The target was the bacterial penicillinase repressor.

Its sequence, whose residues carry no prefix here: MEQLSEVQLAFMRALWAQPGSGVTQVKAYLSAEGRELAPTTVATQLSRLEKKGLITHDVDGRQFLYRARVSEAQVQRSVLSRVTEGLFGGDVTALVHQLLDHEQVSAAELADVKRMIEAREAREAKERKPC

The starting antibody Fv, with heavy (H:) and light (L:) chains each numbered sequentially: VH: QVQLVQSGAEVKKPGSSVKVSCKASGGDISDYIISWVRQAPGQGLEYLGYIYPFEDYINYNEKFKGRVTITADKSTSTAYMELSSLRSEDTAVYYCARGTQFEPDDDDDDYVWGQGTMVTVSS VL: DVVMTQSPLSLPVTLGQPASISCRSSQSLLSSDGYNYLNWFQQRPGQSPRRLIYKASNRDSGVPDRFSGSGSGTDFTLKISRVEAEDVGVYYCMQDQHDPETFGQGTKLEIK

Co-folded model of the target and the binder:
């Protein structure tokens, strides 16, 4: 999957949130996130994302209504894989270390991550127990 | 190089319609913004509307809404502008222009104007 | 609609001297993509317009280095460092950040 720019990811988020959006709806969504783009920029960016195979459209009268062809999870996994391999040499522990060192990580977020680790460990212990 | 070739001059009576064509030679219109602009004698430029033919996305200047119709035929690389209910103040040179394809990482390509089409509305 | 106001509307210039044309918009032309969607066009007598500058400061292909554009937000300027005889014509600014596209009134450049 090709690397997506920050602007292109914003378009994908609009279509994940609002499948079946045309230019007007996508522009409105982006504006609500604080991104004011020219209408022609919105139209041509949607065309470009479709040419990359990331979105597709249905026709309603004369209007294109776009939807994503890839899930948010697929894009998240692809981006994380590239970052892990490119910046951290495939070292997941180094990546996690950098994320936890970040000043903006809240106590609630740390607690959530801890619960996720503990749940995974519990599943692995259960799978190893013979009956 | 891309050239935009417009249909020839027209003389029309008030109340009639005119349809101006704009054909791309040496290029394509499908993935470009095609704008229509007019210029009355001795006056400045006035925007009529545009079309993005790939998705048939159209915008009109509200001043002309209801009288202007913009279309495109991708298979012939031709855009059209039709103005109805003509009045004497619609006498002008009508231009088409092919705008740049937006490429965030690339420079814009040439902005190309047609040669203009004189439309004269006289009683 | 975004109102585009050019100044001056008439600009007599001596050959070889600089010229400067101002364009002000009633709304910001700065997009969230970081570009100002302001264009400058030149129309020589009897010809179709020609784009000189796009995105406020980028010269179009084949435009001489003596033309430059600057500005951001609502205030923009076209400069010609040394006016030549071929520069005679009318200059228009145009915004395409907001629908509908709108033009300035035009500035007629002529040689004294």
């Amino acid at each position: 999957m090709e690397q997506l720019s920050e602007v292109q990811l914003a378009f994908m988020r609009a279509l994940w949130a609002q499948p079946g959006s045309g230019v007007t709806q996508v522009k409105a969504y982006l504006s609500a996130e604080g991104r004011e783009l020219a209408p022609t920029t919105v139209a041509t960016q949607l065309s470009r994302l479709e040419k990359k195979g990331l979105i597709t459209h249905d026709v309603d009268g004369r209007q294109f209504l776009y939807r994503a062809r890839v899930s948010e999870a697929q894009v998240q996994r692809s981006v994380l894989s590239r970052v892990t391999e490119g910046l951290f040499g495939g070292d997941v522990t180094a990546l996690v270390h950098q994320l936890l060192d970040h000043e903006q990580v809240s106590a609630a977020e740390l607690a959530d991550v801890k619960r996720m680790i503990e749940a995974r460990e519990a599943r692995e212990a259960k799978e190893r127990k013979p009956c | 190089q891309v050239q935009l070739v417009q249909s020839g001059a027209e003389v029309k009576k008030p109340g009639s319609s005119v349809k101006v064509s704009c054909k791309a030679s040496g290029g394509d219109i499908s993935d470009y913004i095609i704008s229509w602009v007019r210029q009355a004698p001795g006056q400045g430029l006035e925007y009529l509307g545009y079309i993005y033919p790939f998705e048939d996305y159209i915008n009109y200047n509200e001043k002309f809404k209801g009288r202007v119709t913009i279309t495109a035929d991708k298979s012939t690389s031709t855009a059209y502008m039709e103005l109805s209910s003509l009045r004497s103040e619609d006498t002008a040179v009508y231009y088409c222009a092919r705008g740049t394809q937006f490429e965030p990482d690339d420079d814009d390509d040439d902005y190309v104007w047609g040669q203009g089409t004189m439309v004269t509305v006289s009683s | 609609d975004v109102v585009m106001t050019q100044s001056p509307l008439s600009l007599p210039v001596t050959l070889g001297q600089p010229a400067s044309i101002s364009c002000r918009s009633s709304q910001s032309l700065l997009s969230s993509d970081g570009y100002n969607y302001l264009n400058w066009f030149q129309q020589r007598p009897g010809q179709s317009p020609r784009r000189l500058i796009y995105k406020a400061s980028n010269r179009d292909s084949g435009v001489p280095d003596r033309f430059s554009g600057s500005g951001s937000g609502t205030d923009f300027t076209l400069k010609i460092s040394r006016v030549e005889a071929e520069d005679v014509g009318v200059y228009y600014c145009m915004q395409d950040q907001h629908d509908p596209e709108t033009f300035g009134q035009g500035t007629k450049l002529e040689i004294k």

Every structure and every effect on binding described here was predicted by computation, and none was measured.

## Variant 1: Three edits in CDR-H2

We began with H:tyrosine 50 to tryptophan, H:tyrosine 52 to asparagine and H:aspartate 56 to glutamine. H:Tyr50 had rested against the target's Thr40, and H:Asp56 had formed a salt bridge with Arg62. H:Tyr52 had covered Ala43, Thr44 and Ser47 on a target helix, hydrogen bonding to the serine.

This variant ranked far worse than the start, and it could not be placed reliably on the target. Losing the ring at H:52 may have hurt, but the three effects could not be separated.

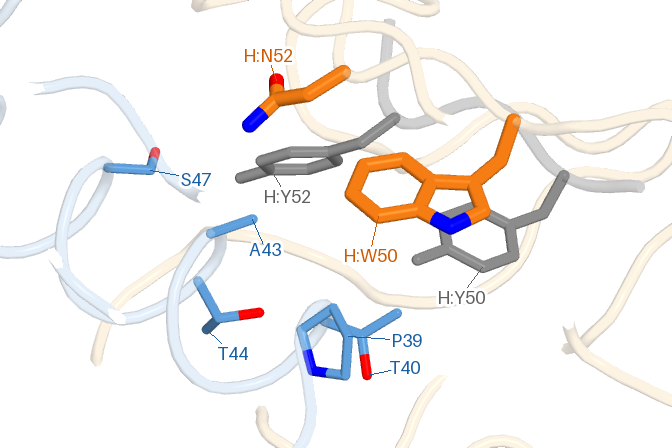
H:tyrosine 52 to asparagine and H:tyrosine 50 to tryptophan near Thr40, Ala43, Thr44 and Ser47, with old side chains gray, new ones orange and target residues blue. Dashes in these pictures mark polar contacts in a single prediction; the description keeps to bonds found in a majority of the models.

## Variant 2: Two acids and a ring

Again from the start came H:aspartate 56 to glutamate, H:phenylalanine 102 to isoleucine and H:glutamate 103 to aspartate. The two acids had paired with Arg62 and Arg48, respectively, while the ring had leaned on Thr41.

Predicted binding was weaker, so the starting design remained the current lead. Every charge had been preserved, which pointed toward shape or reach, but no dependable structure emerged to confirm that.

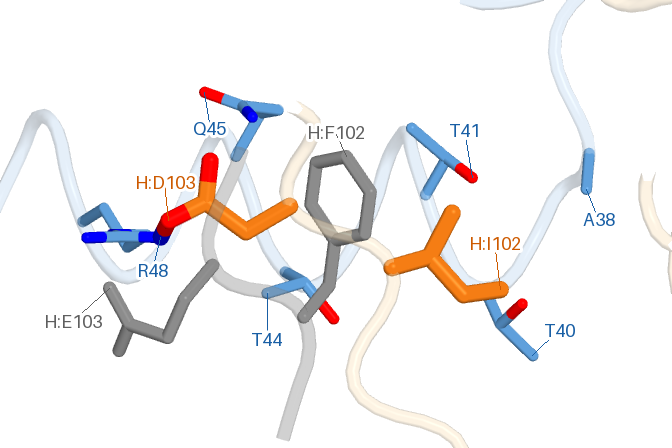
H:phenylalanine 102 to isoleucine and H:glutamate 103 to aspartate, with Thr41, Gln45 and Arg48.

## Variant 3: The hydroxyl at H:52

Next was a single edit, H:tyrosine 52 to phenylalanine. It removed the hydroxyl that had bonded to Ser47 and left the ring that lay across Ala43, Thr44 and Ser47.

The predicted effect was positive, and this became the current lead. H:Phe52 still covered all three residues. Elsewhere, H:Phe54 gained contact with Glu50 and L:Tyr37 with Ala38, while H:Asp56 lost its salt bridge. Apparently the ring was what mattered here. A partly buried hydroxyl has to shed water, and its hydrogen bond may not have repaid that cost.

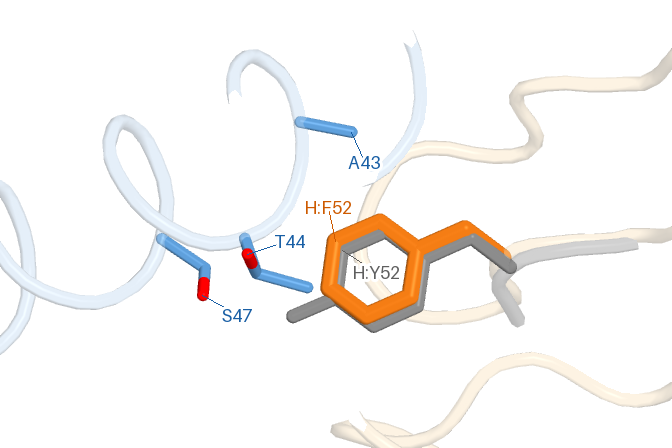
H:tyrosine 52 to phenylalanine beside Ala43, Thr44 and Ser47.

## Variant 4: Alanine at H:55

On that lead came H:glutamate 55 to alanine. The glutamate had pressed against Ala43 and Phe64 and hydrogen bonded to Tyr66.

The edit was expected to reduce affinity greatly, and it was dropped. No convincing bound arrangement was found, but a methyl group cannot accept a hydrogen bond, so losing the link to Tyr66 was a plausible cause.

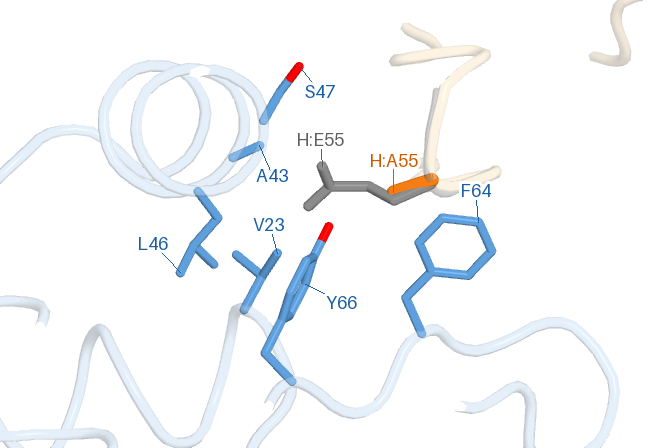
H:glutamate 55 to alanine among Ala43, Phe64 and Tyr66.

## Variant 5: The charge at H:56

H:aspartate 56 to asparagine neutralized a side chain that, in the current lead, only grazed Arg62.

This one ranked worse and was set aside. The asparagine stayed just as marginal to Arg62. H:Tyr57 picked up Pro39, while L:Tyr37 and L:Gln97 both lost Ala38. Weaker attraction to the arginine was possible, though the local contacts offered no clear explanation.

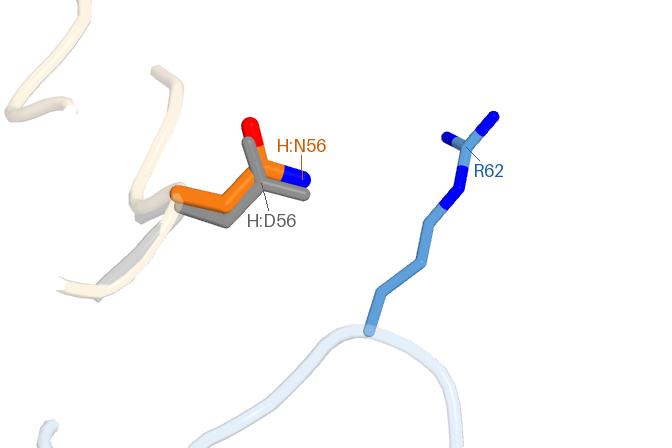
H:aspartate 56 to asparagine next to Arg62.

## Variant 6: Side-chain length at H:103

H:glutamate 103 to aspartate then appeared alone. The glutamate had paired with Arg48 at the start, but had no consistent partner in the current lead.

Predicted binding was much weaker, and the glutamate stayed. The variant's position on the target was uncertain, and the contacts did not explain why one methylene cost so much.

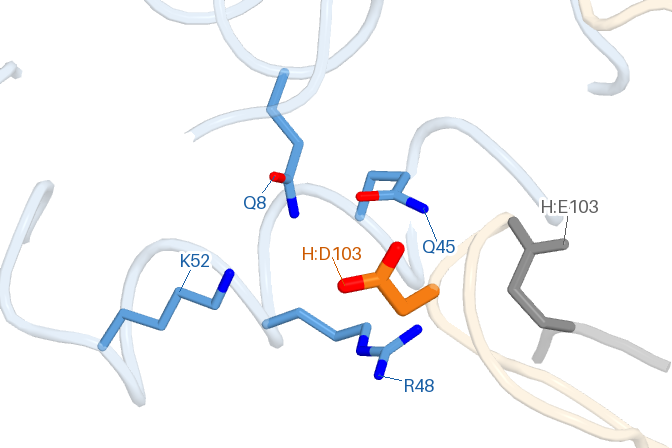
H:glutamate 103 to aspartate near Gln45 and Arg48, with the variant superimposed on the earlier design's pose.

## Variant 7: A ring in CDR-L1

Over in the light chain, the edit was L:tyrosine 37 to histidine. The tyrosine had sat against Ala38 and hydrogen bonded to Thr41.

Predicted binding was improved, and L:His37 joined H:Phe52 in the current lead. Curiously, the histidine hardly reached either target residue, and L:Asp33 lost its contact with Leu37. A smaller ring may have been easier to accommodate, but the contacts themselves did not account for the gain.

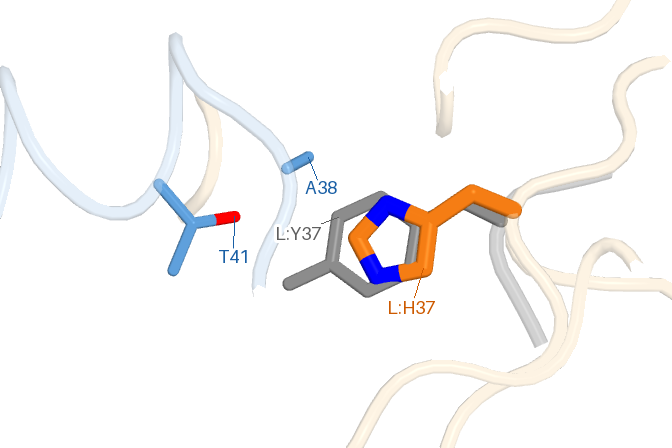
L:tyrosine 37 to histidine with Ala38 and Thr41.

## Variant 8: H:55 in a new background

H:glutamate 55 to alanine returned, now alongside L:His37. As before, the glutamate had touched Ala43 and Phe64 and bonded to Tyr66.

The predicted effect was strongly negative, leaving the lead as it was. This time we had a structure to inspect: alanine kept Phe64 but lost Ala43 and the bond to Tyr66. New contacts of H:Ile33 with Thr44 and H:Asp56 with Arg62 apparently could not compensate.

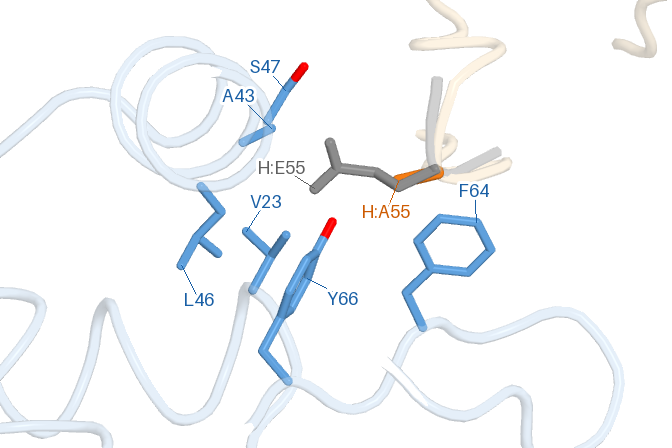
H:glutamate 55 to alanine, shown with Ala43, Phe64 and Tyr66.

## Variant 9: Edits in three loops

Here H:glutamate 55 to alanine came with H:glutamine 101 to proline and L:serine 31 to aspartate. H:Glu55 had its familiar partners, Ala43, Phe64 and Tyr66. H:Gln101 had nestled against Thr40 and Thr41, hydrogen bonding to the former, and L:Ser31 had bonded to the backbone of Glu36.

The combination ranked far worse and was discarded. It gave no trustworthy complex. The alanine alone might have been enough, although proline also removed a hydrogen-bonding side chain and could have distorted CDR-H3.

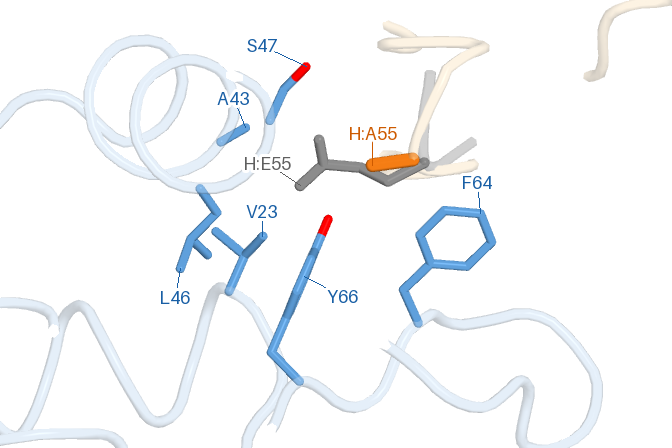
The H:glutamate 55 to alanine edit near Ala43, Phe64 and Tyr66.

## Variant 10: Two amides and a methionine

The next edits were H:glutamate 55 to asparagine, H:aspartate 56 to asparagine and L:glutamine 97 to methionine. In the current lead, H:Glu55 held Ala43, Phe64 and Tyr66, H:Asp56 was again paired with Arg62, and L:Gln97 touched Ala38.

Together they were expected to enhance affinity, and all three were carried forward. H:Asn55 kept Phe64 and the bond to Tyr66, and also hydrogen bonded to the backbone of Ala43. H:Asn56 merely brushed Arg62. L:Met97 stretched along Glu36, Leu37 and Ala38. Nearby, L:Ser32 gained a bond to the Gly34 backbone and L:Asp33 recovered Leu37, while L:Ser31 lost its bond to Glu36.

An amide can donate as well as accept hydrogen bonds, and flexible methionine can follow a loop's surface. Either could have helped, but no single edit could take the credit.

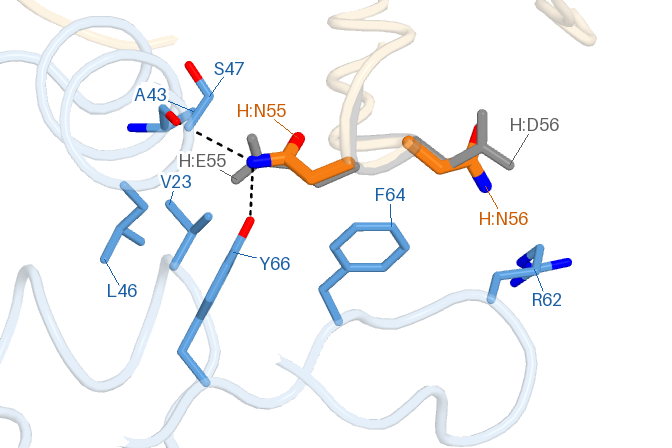
H:glutamate 55 to asparagine and H:aspartate 56 to asparagine, with Ala43, Arg62, Phe64 and Tyr66.

## Variant 11: H:103 revisited

H:glutamate 103 to aspartate was then made in the new lead, where the glutamate bonded to Gln45 and formed a salt bridge with Arg48.

Predicted binding was essentially unchanged, and the edit was not kept. Aspartate lost Gln45 but lay against Arg48 with the bridge intact, and H:Phe102 gained a backbone hydrogen bond with that arginine. These changes may have balanced out. Given variant 6, the cost of this edit seemed to depend on its background.

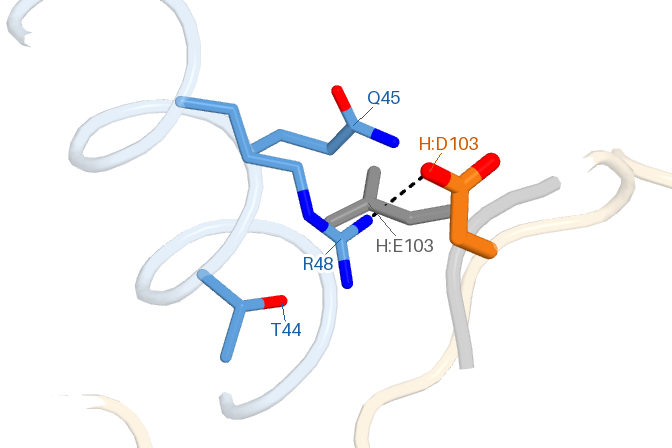
H:glutamate 103 to aspartate beside Thr44, Gln45 and Arg48.

## Variant 12: The amide at H:55

H:asparagine 55 to alanine replaced the residue that touched Phe64 and bonded to both Tyr66 and the Ala43 backbone.

Predicted binding was reduced, so the asparagine remained. Alanine touched only Ala43. H:Asp31 lost its salt bridge with Lys51, H:Phe52 lost Ser47 and H:Phe54 lost Glu50, although H:Phe54 gained a backbone hydrogen bond with Ser47 and H:Asn56 reached Phe64. Hydrogen bonds from H:55 probably helped seat the whole loop.

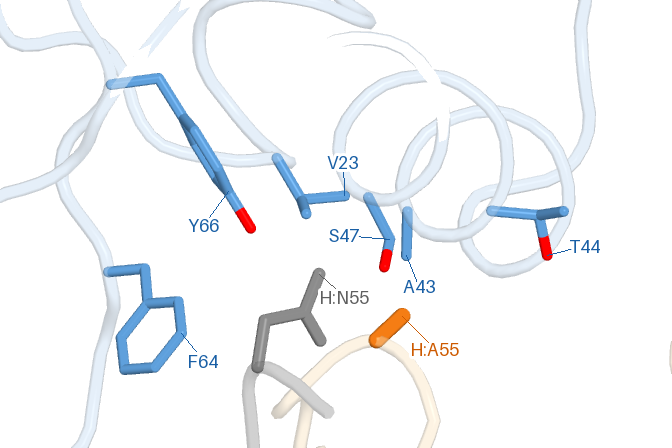
H:asparagine 55 to alanine among Ala43, Ser47, Phe64 and Tyr66.

## Variant 13: An acid at H:104

H:proline 104 to aspartate changed a residue that had no lasting contact with the target.

The variant ranked about the same, and the current lead stood. The aspartate did form a salt bridge with Arg48. That arginine already had acidic partners, however, so another perhaps added little.

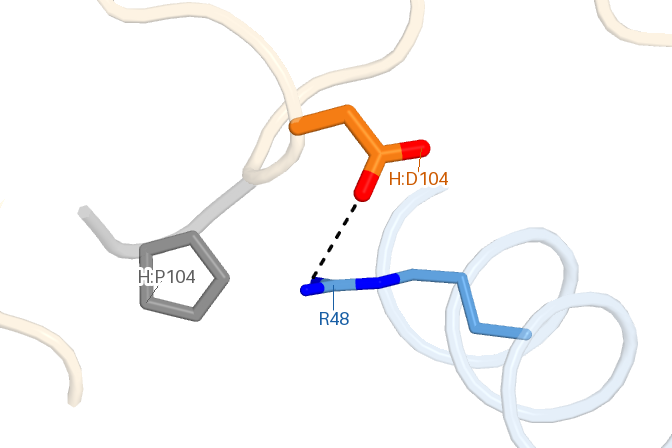
H:proline 104 to aspartate near Arg48, with the old binder superimposed on the new pose.

## Variant 14: Three aspartates

This variant combined H:phenylalanine 102 to aspartate, H:glutamate 103 to aspartate and L:serine 31 to aspartate. H:Phe102 had only skimmed Thr41, as L:Ser31 had Glu36, while H:Glu103 had engaged Gln45 and Arg48.

The predicted effect was roughly neutral, and none was adopted. H:Asp102 met Thr41 with a hydrogen bond, H:Asp103 kept Arg48 but lost Gln45, and L:Asp31 scarcely reached Glu36 and Leu37. L:Asp33 traded Leu37 for a salt bridge with Arg35. The new polar contacts may only have offset the lost ones and the cost of stripping water from charges.

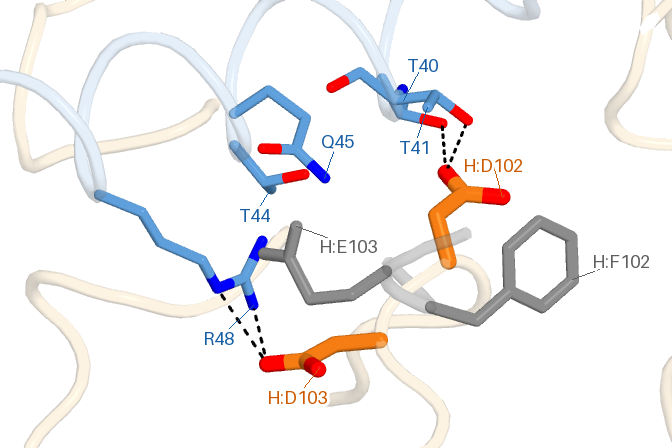
H:phenylalanine 102 to aspartate and H:glutamate 103 to aspartate beside Thr41, Gln45 and Arg48.

## What the predictions favored

The best design overall was variant 10: VH: QVQLVQSGAEVKKPGSSVKVSCKASGGDISDYIISWVRQAPGQGLEYLGYIFPFNNYINYNEKFKGRVTITADKSTSTAYMELSSLRSEDTAVYYCARGTQFEPDDDDDDYVWGQGTMVTVSS VL: DVVMTQSPLSLPVTLGQPASISCRSSQSLLSSDGYNHLNWFQQRPGQSPRRLIYKASNRDSGVPDRFSGSGSGTDFTLKISRVEAEDVGVYYCMQDMHDPETFGQGTKLEIK

It carried H:Phe52, H:Asn55, H:Asn56, L:His37 and L:Met97. It ranked far better than the start, with moderate confidence in its predicted interface.

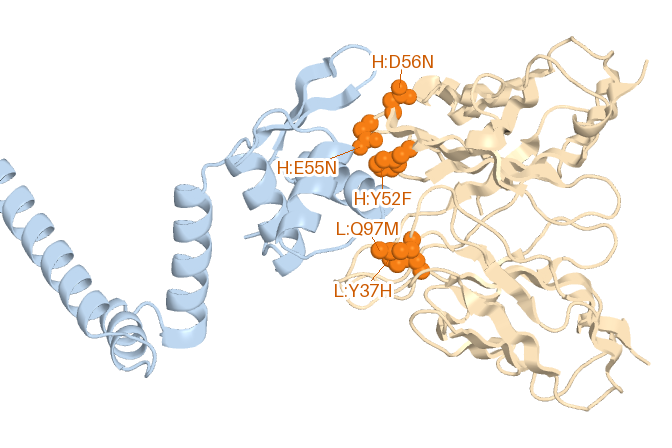
The whole final complex, with the target pale blue, the binder pale orange and side chains that differ from the start as orange spheres.

So what did this target want? Along the helix from Pro39 to Lys51, the predictions favored a largely aromatic surface, supplied by H:Ile33, H:Tyr50, H:Phe52, H:Phe54 and H:Tyr57, with phenylalanine preferred over tyrosine at H:52. Polar contacts completed it: H:Gln101 bonded to Thr40, H:Asp31 paired with Lys51, and H:Glu103 and H:Asp106 paired with Arg48. Most of these positions were never edited alone, so their roles rested on the modelled structure.

The clearest preference was at H:55, for a side chain able to lie against Phe64 and hydrogen bond to Tyr66, with no apparent need for a charge. At the target loop from Gly34 to Ala38, the favored design offered backbone hydrogen bonds through L:Ser32, histidine in place of tyrosine at L:37, and methionine at L:97, though that methionine was tested only in combination.

The predictions argued most firmly against alanine at H:55. They also advised caution over shortening H:Glu103 or neutralizing H:Asp56 on its own, and they gave no reward for extra acids, even when those made new contacts.